Q: Which surface does this nanobody cover on its target, a DUF771 domain-containing protein from Sporolactobacillus?

Target: MEQDKTFWNFKDLEQHTGYKYLWLTRNILFRPEWRKKLDADNGGPVFYPRRPGQRWKFIAEPMEQFLKDNFKDLFREAG

Starting nanobody: QVQLQESGGGLVQAGGSLRLSCAASGTTGSPAIDGWYRQAPGKQREWVAGIFSSGLTAYADFVKGRFTISRDNAKNTVFLQMNSLKPEDTAVYYCNRRDSSGSPGGIPWGKGTQVTVSS

The two are predicted to dock like this:
């Protein structure tokens, strides 16, 4: 079944970035400095689950653009 | 253990082009991220370009369409095609690779490859 390119689920984000759920949530999605930009409630591309059982949803194009625009800061080199 | 070897640097006139290569050994397939970085004397190492496992690419603002990062998975090699080079691009260029863990103590930096752009 062909996947909707307009929206990503979390597996899509994992495949595009190469990182897994725990890393992405701890280092990006739940960091306050990034969440302010990412949350759809603030105009961003990410629909955060608000209740147990709700799924993550990402607007694909602006999420890709966010990853590109902030690549350096999201994946900062050690030392 | 993964090791990275940069090559392809040299002396080139402003406006010229170079193609850098980063050969990885001791690993298979695509990592989470490959990146190119550069360091001029007396300056901090700065990110130049990155490529995700999906093939999505990202560039620093100063690149302004002049450089292209790419990857050949069959050769386990990452490239940086640098066009319209300027004297301010003079630096040692390094590649680096991050796995899915994102560990800061991942792969050691290599020796890099010198790029010198004459005016």
């Amino acid at each position: 079944m062909e996947q909707d390119k307009t929206f990503w689920n979390f597996k899509d984000l994992e495949q595009h970035t190469g990182y897994k759920y725990l890393w992405l949530t701890r280092n990006i999605l739940f960091r306050p400095e990034w969440r302010k930009k990412l949350d759809a409630d603030n105009g961003g591309p990410v629909f955060y689950p608000r209740r147990p059982g709700q799924r993550w949803k990402f607007i694909a194009e602006p999420m890709e653009q966010f990853l590109k625009d902030n690549f350096k800061d999201l994946f900062r080199e050690a030392g | 253990q993964v090791q990275l070897q940069e090559s392809g640097g040299g002396l080139v006139q402003a406006g010229g082009s170079l193609r850098l290569s980063c050969a990885a050994s001791g690993t298979t397939g695509s990592p989470a991220i490959d990146g190119w970085y550069r360091q001029a004397p007396g300056k901090q190492r700065e990110w130049v370009a990155g490529i995700f496992s999906s093939g999505l690419t990202a560039y620093a603002d100063f690149v302004k369409g002049r450089f292209t990062i790419s990857r050949d998975n069959a050769k386990n090699t990452v490239f940086l095609q640098m066009n319209s080079l300027k004297p301010e691009d003079t630096a040692v260029y390094y590649c680096n690779r991050r796995d899915s863990s994102g560990s800061p103590g991942g792969i050691p930096w290599g020796k890099g490859t010198q790029v010198t752009v004459s005016s």

A: It covers a mostly helical patch, where target L67, F71 and F75 offer hydrophobic surface beside charged E64, K68 and K72, along with the stretch from Q15 to Y19. All structures and binding outcomes here are computed, not measured. Numbering is sequential along each chain, and each step edits the parent, the best nanobody so far.

Q: What comes of A32P in CDR1 and S54P in CDR2? A32 rests on target G18 and Y19, while S54 hydrogen-bonds to the target's H16 backbone.

A: The pair underperforms in silico, with no reliable placement on the target. Proline removes the serine hydroxyl and may strain either loop.

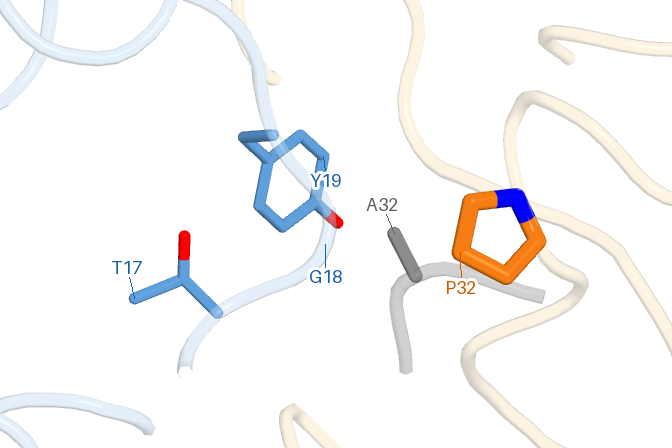
A32P is shown near T17, G18 and Y19, with the old side chain gray, the new one orange and target residues blue. In every panel, a dashed line is a polar contact in that particular model; the text counts only contacts that most of the models share.

Q: And G50F with A58V in CDR2? G50 grazes target F71, and A58 lies against K68 and F71.

A: This step is predicted to diminish binding. The bound arrangement is uncertain, but larger side chains may crowd target F71.

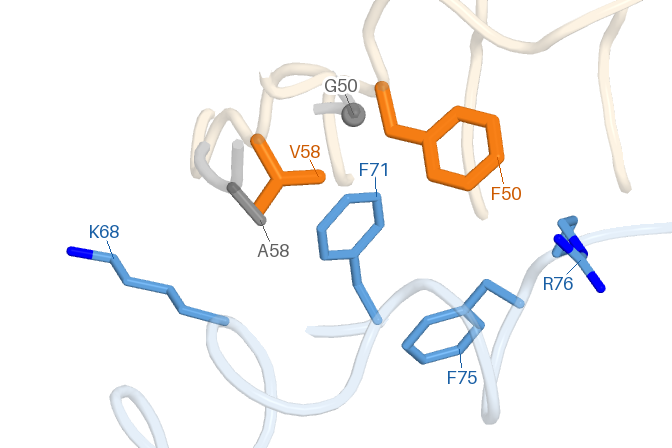
G50F and A58V appear with target K68, F71 and F75.

Q: In CDR3, S100 brushes target G18 and Y19, and S101 has no lasting contact. What about S100L and S101G?

A: They underperform in silico, and no clear pose emerges. The sparse original contacts do not explain why, though glycine might loosen the loop.

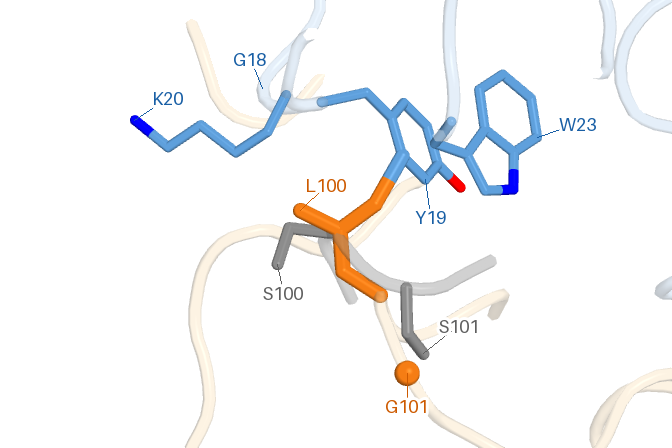
S100L and S101G appear with target G18, Y19, K20 and W23.

Q: How do D99E and P104N fare in CDR3? D99 skims target Y19, and P104 leans on A78.

A: Predicted binding is about unchanged, so the parent stays. Neither new residue holds a steady contact. Binder R98 gains a hydrogen bond to the target's E77 backbone while binder A32 loses its packing, changes that may offset each other.

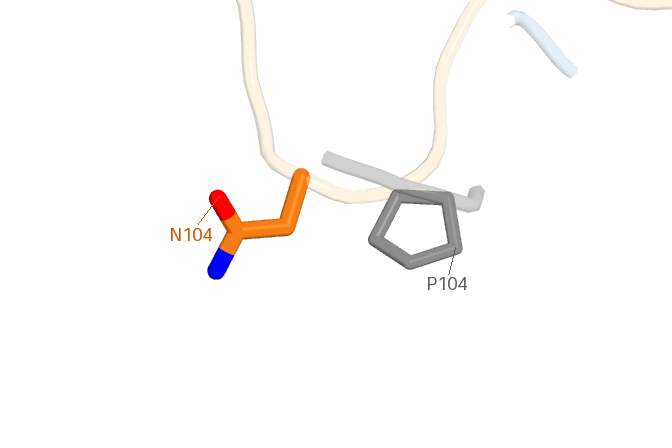
P104N is shown with the old binder laid onto the new pose.

Q: R98 sits against target F75 and hydrogen-bonds to the R76 backbone. What if R98Y joins S101D, at that contact-free CDR3 position?

A: The edits are predicted to diminish binding, and the new contacts are unclear. Losing arginine's reach or adding negative charge could be responsible.

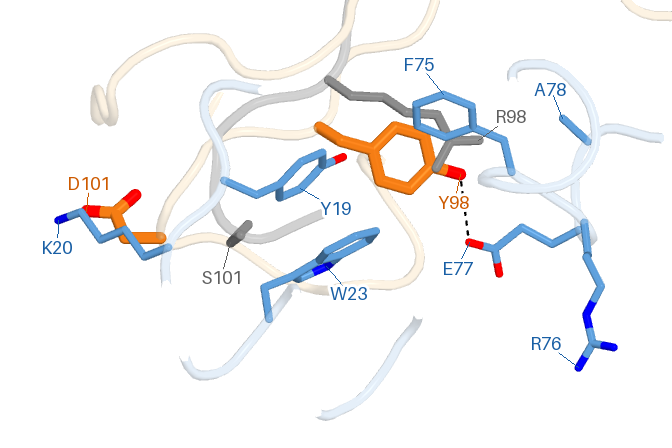
R98Y and S101D appear with target Y19, F75, R76 and E77.

Q: What about R98P together with I33V? In CDR1, I33 meets target Y19, F71 and F75.

A: That variant underperforms in silico and lacks a dependable pose. Valine may fall short of the aromatic rings, and proline cannot donate arginine's hydrogen bond.

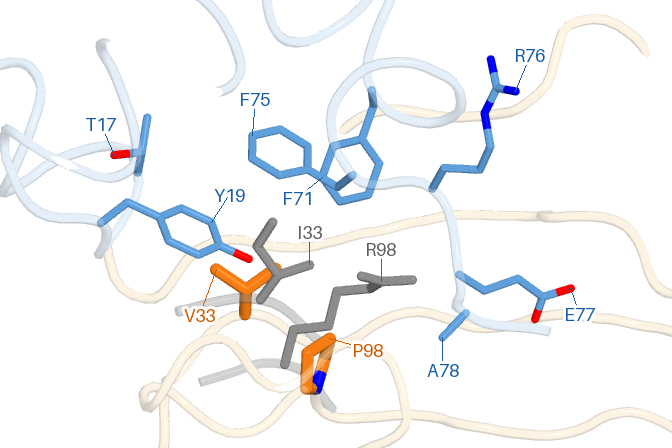
R98P and I33V are laid onto the earlier pose, near target Y19, F71, F75 and R76.

Q: In CDR2, S54 bonds to the target's H16 backbone, and L56 lies along E64 and K68. What do S54G and L56I do?

A: They are predicted to boost binding, and this becomes the parent. The pose shifts: G54 lightly meets target Q15, H16 and T17, while I56 keeps leucine's partners. Binder D34 and the T57 backbone gain hydrogen bonds to target Y19 and K68, respectively, though binder A32 and I33 lose packing. Flexible glycine and a differently branched neighbor may let the loop settle better.

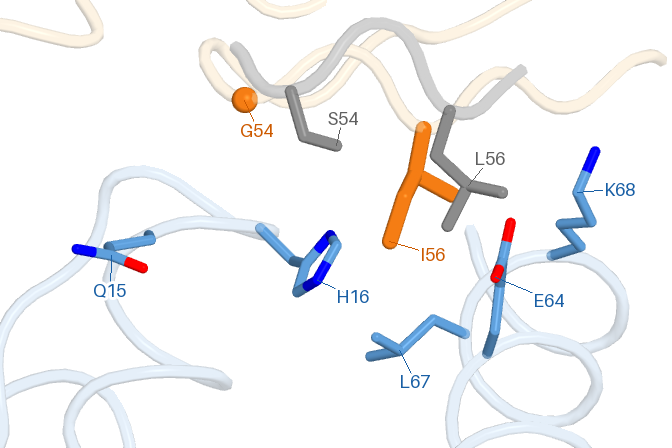
S54G and L56I appear with target Q15, H16, E64 and K68.

Q: R98 now contacts target K72 and F75 and bonds to the backbone of F71, a residue G50 still grazes. What of G50M with R98H?

A: It underperforms badly in silico, with no trustworthy pose. Methionine may be too large for its site, and histidine too short to replace arginine.

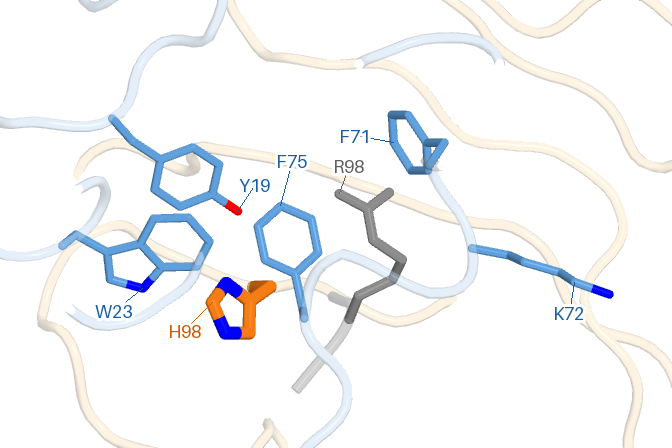
R98H is laid onto the earlier pose, near target F71, K72 and F75.

Q: In this parent, I33 has no steady contact and S100 rests on target E77. How about I33M and S100T?

A: The pair outperforms in silico by a wide margin and is carried forward. In a shifted pose, M33 nestles among target Y19, F71, L74 and F75, and T100 meets Y19. Binder Y37 and N96 gain target F75, although binder D34 loses its hydrogen bond and F52 some packing. Long, flexible methionine plausibly suits this hydrophobic cluster, but the step does not separate the two edits.

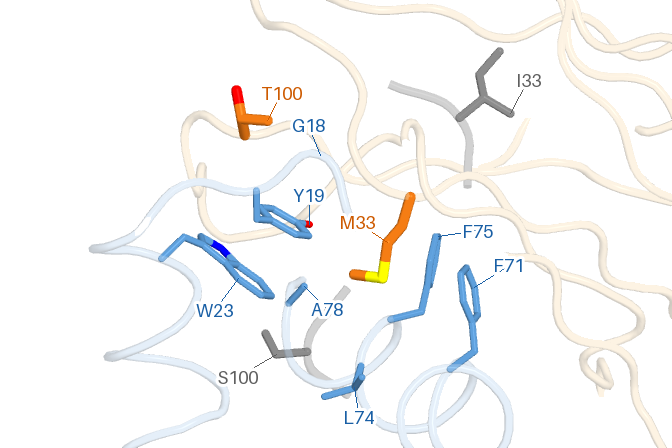
I33M and S100T appear with target Y19, F71, L74 and F75, the old binder laid onto the new pose.

Q: With M33 in that cluster and G54 skimming target Q15 through G18, what happens on reverting both, M33I and G54S?

A: This is predicted to diminish binding sharply, and the placement becomes uncertain. The shifted arrangement may depend on methionine's reach, glycine's compactness or both.

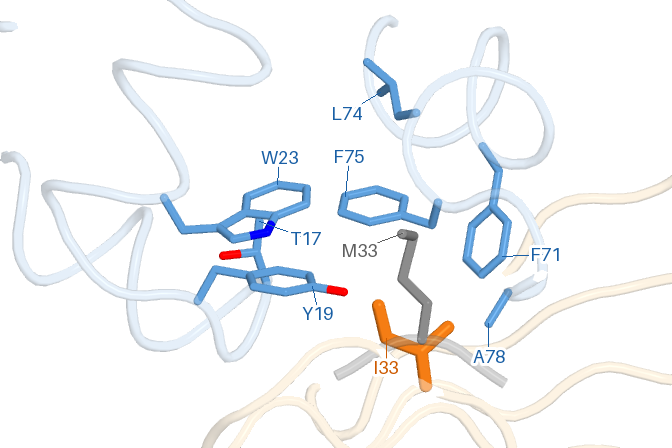
M33I appears with target Y19, F71, L74 and F75.

Q: And M33F in the same cluster, plus G105Y at a CDR3 position without steady contact?

A: They greatly underperform in silico. F33 keeps target F71 and F75 but not Y19 or L74, and Y105 finds no partner. Binder Y37 and N96 also lose target F75. A rigid ring may fit less well than a bendable chain.

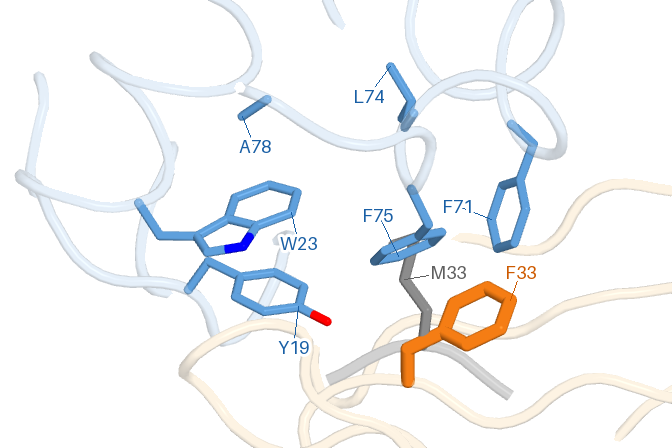
M33F appears with target Y19, F71, L74 and F75.

Q: I56 contacts target H16, E64 and K68, while R97 in CDR3 just reaches F75. What follows from I56L and R97T?

A: They are predicted to diminish binding substantially. L56 trades target K68 for L67, T97 has no stable contact, and binder M33 loses target Y19 and L74. Either edit may disturb the seating of neighboring loops.

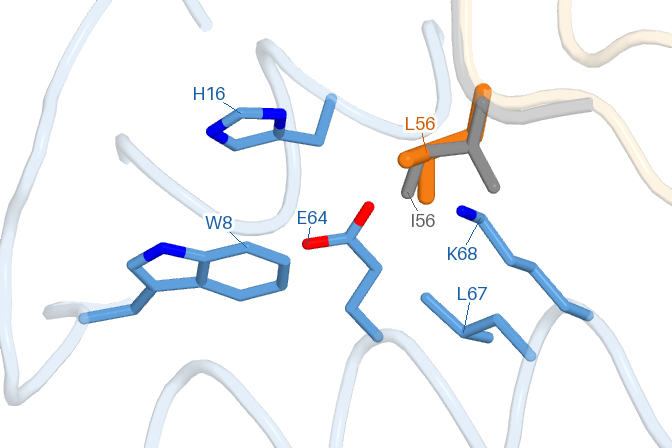
I56L appears with target H16, E64, L67 and K68.

Q: What about I56F at that site, with A58P where alanine meets target K68 and F71?

A: In silico, the variant underperforms severely and has no convincing pose. A bulky ring and a constrained backbone may not suit this closely fitted part of CDR2.

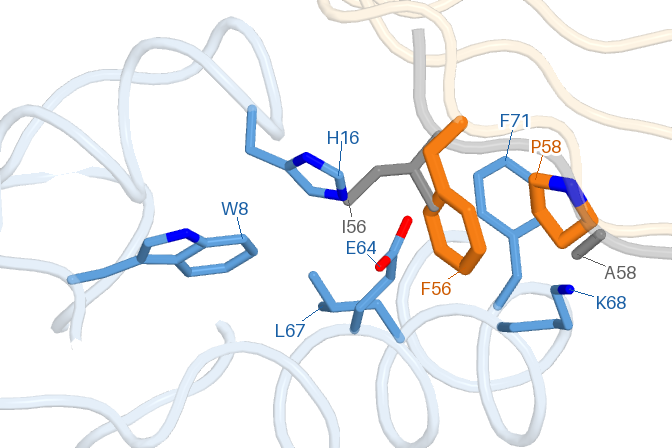
I56F and A58P appear with target H16, E64, K68 and F71.

Q: I51 in CDR2 brushes target F71, and T100 rests on Y19. How do I51W and T100P do?

A: They are predicted to diminish binding greatly. Both local contacts survive, yet binder M33 loses target L74, and binder Y37 and N96 lose target F75. The cost seems indirect, perhaps through altered loop shape.

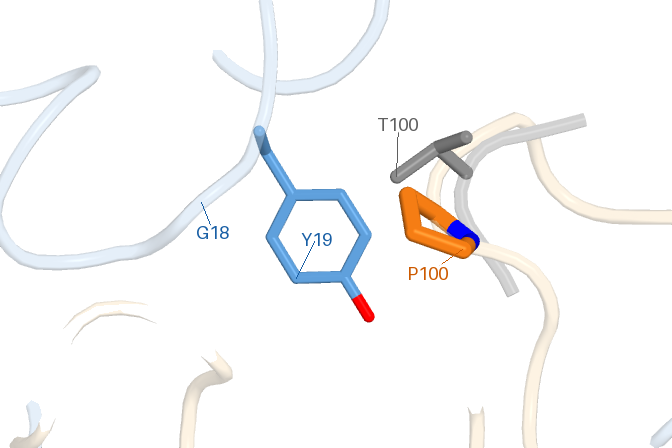
T100P appears with target G18 and Y19.

Q: And F52I with G54Y in CDR2? F52 presses on target T17, L67 and F71, and G54 lies lightly along Q15 through G18.

A: This step heavily underperforms in silico, leaving the contacts unresolved. Isoleucine lacks the ring's broad face, and tyrosine may not fit where glycine does.

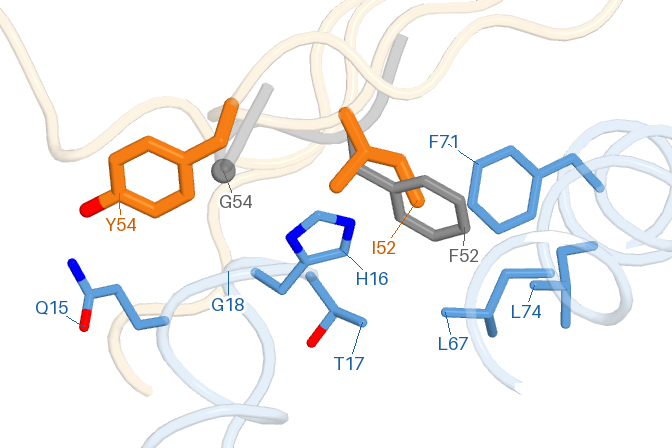
F52I and G54Y appear with target H16, T17, L67 and F71.

Q: A32 again lies against target Y19, and S53 in CDR2 grazes T17 and G18. What do A32L and S53T bring?

A: They are predicted to diminish binding markedly. Their own contacts persist, but binder M33 loses target Y19 and L74, and binder Y37 loses target F75. Extra bulk may hold the nanobody away from the cluster.

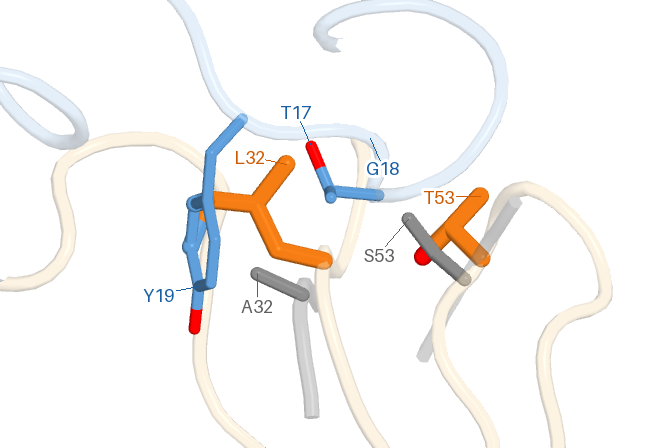
A32L and S53T appear with target T17, G18 and Y19.

Q: In CDR3, N96 touches target F75, while G105 has no regular partner. What about N96M and G105N?

A: The variant outperforms in silico and becomes the parent. M96 keeps target F75, which binder framework residue W47 now also meets, and N105 makes no steady contact. Methionine probably suits the ring better than polar asparagine, though G105N could contribute indirectly.

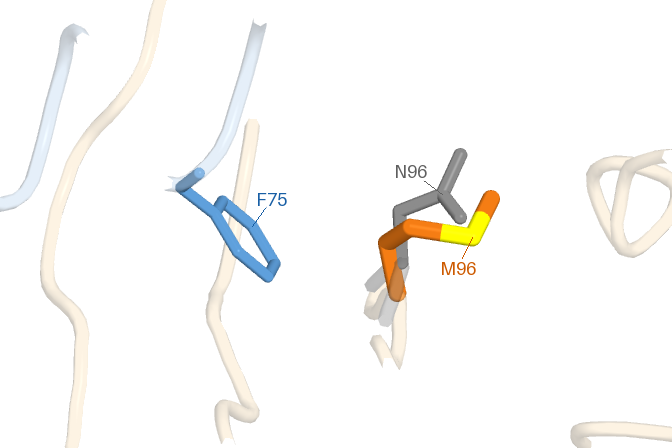
N96M appears with target F75.

Q: What of M33E, amid target Y19, F71, L74 and F75, together with G50L, where glycine skims F71?

A: They are predicted to diminish binding steeply, with no well-defined pose. Burying a charge among hydrophobic residues is likely costly, and leucine may add crowding.

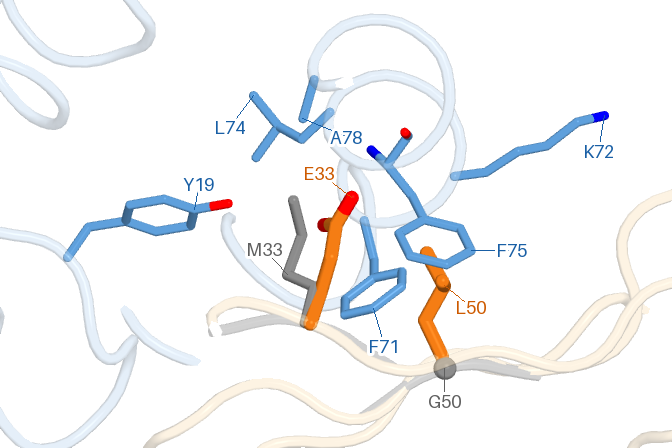
M33E and G50L are laid onto the earlier pose, near target Y19, F71, L74 and F75.

Q: And G50Y with D99E, where the old residues lightly touch target F71 and Y19, respectively?

A: They underperform in silico by a large margin and cannot be placed reliably. D99E is also part of the earlier neutral pair, so suspicion falls on tyrosine's bulk, although the parent differs.

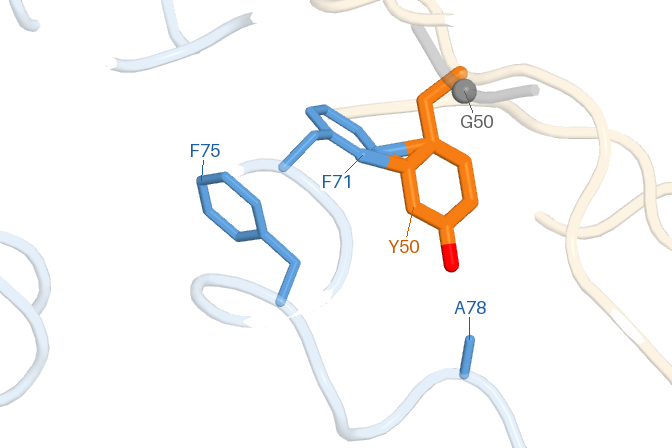
G50Y appears with target F71, F75 and A78.

Q: Which design is best overall?

A: The one carrying I33M, S54G, L56I, N96M, S100T and G105N. It far outperforms the start in silico, and its interface is modeled with confidence.

Final nanobody: QVQLQESGGGLVQAGGSLRLSCAASGTTGSPAMDGWYRQAPGKQREWVAGIFSGGITAYADFVKGRFTISRDNAKNTVFLQMNSLKPEDTAVYYCMRRDTSGSPNGIPWGKGTQVTVSS

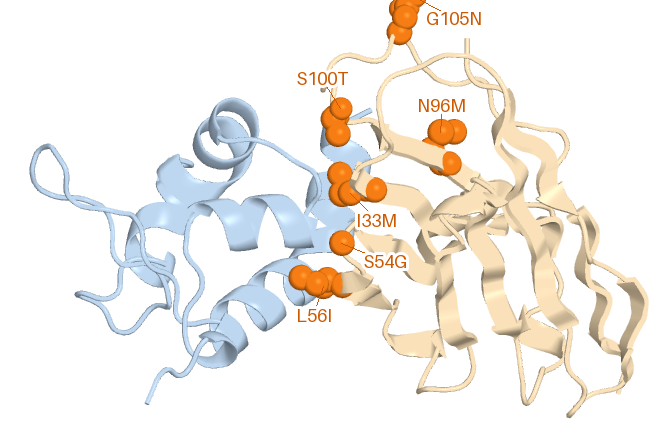
The final complex shows the target in pale blue and the binder in pale orange, with side chains that differ from the start as orange spheres.

Q: So what does this target want from a binder?

A: The predictions favor adaptable hydrophobic packing around target F71 and F75. Flexible binder M33 spans those rings plus target Y19 and L74. Aromatic Y37 and W47 and long M96 and R98 from the binder surround target F75, with the arginine also bonding to its backbone. In CDR2, the favored set is aromatic F52, branched I56, small A58, and G54, whose backbone hydrogen-bonds to that of target H16.

The predictions disfavor bulk at binder position 50, a charge or rigid ring at 33, replacing R98, and new prolines in the contacting loops. Because the edits come in pairs, these single-position preferences remain inferences.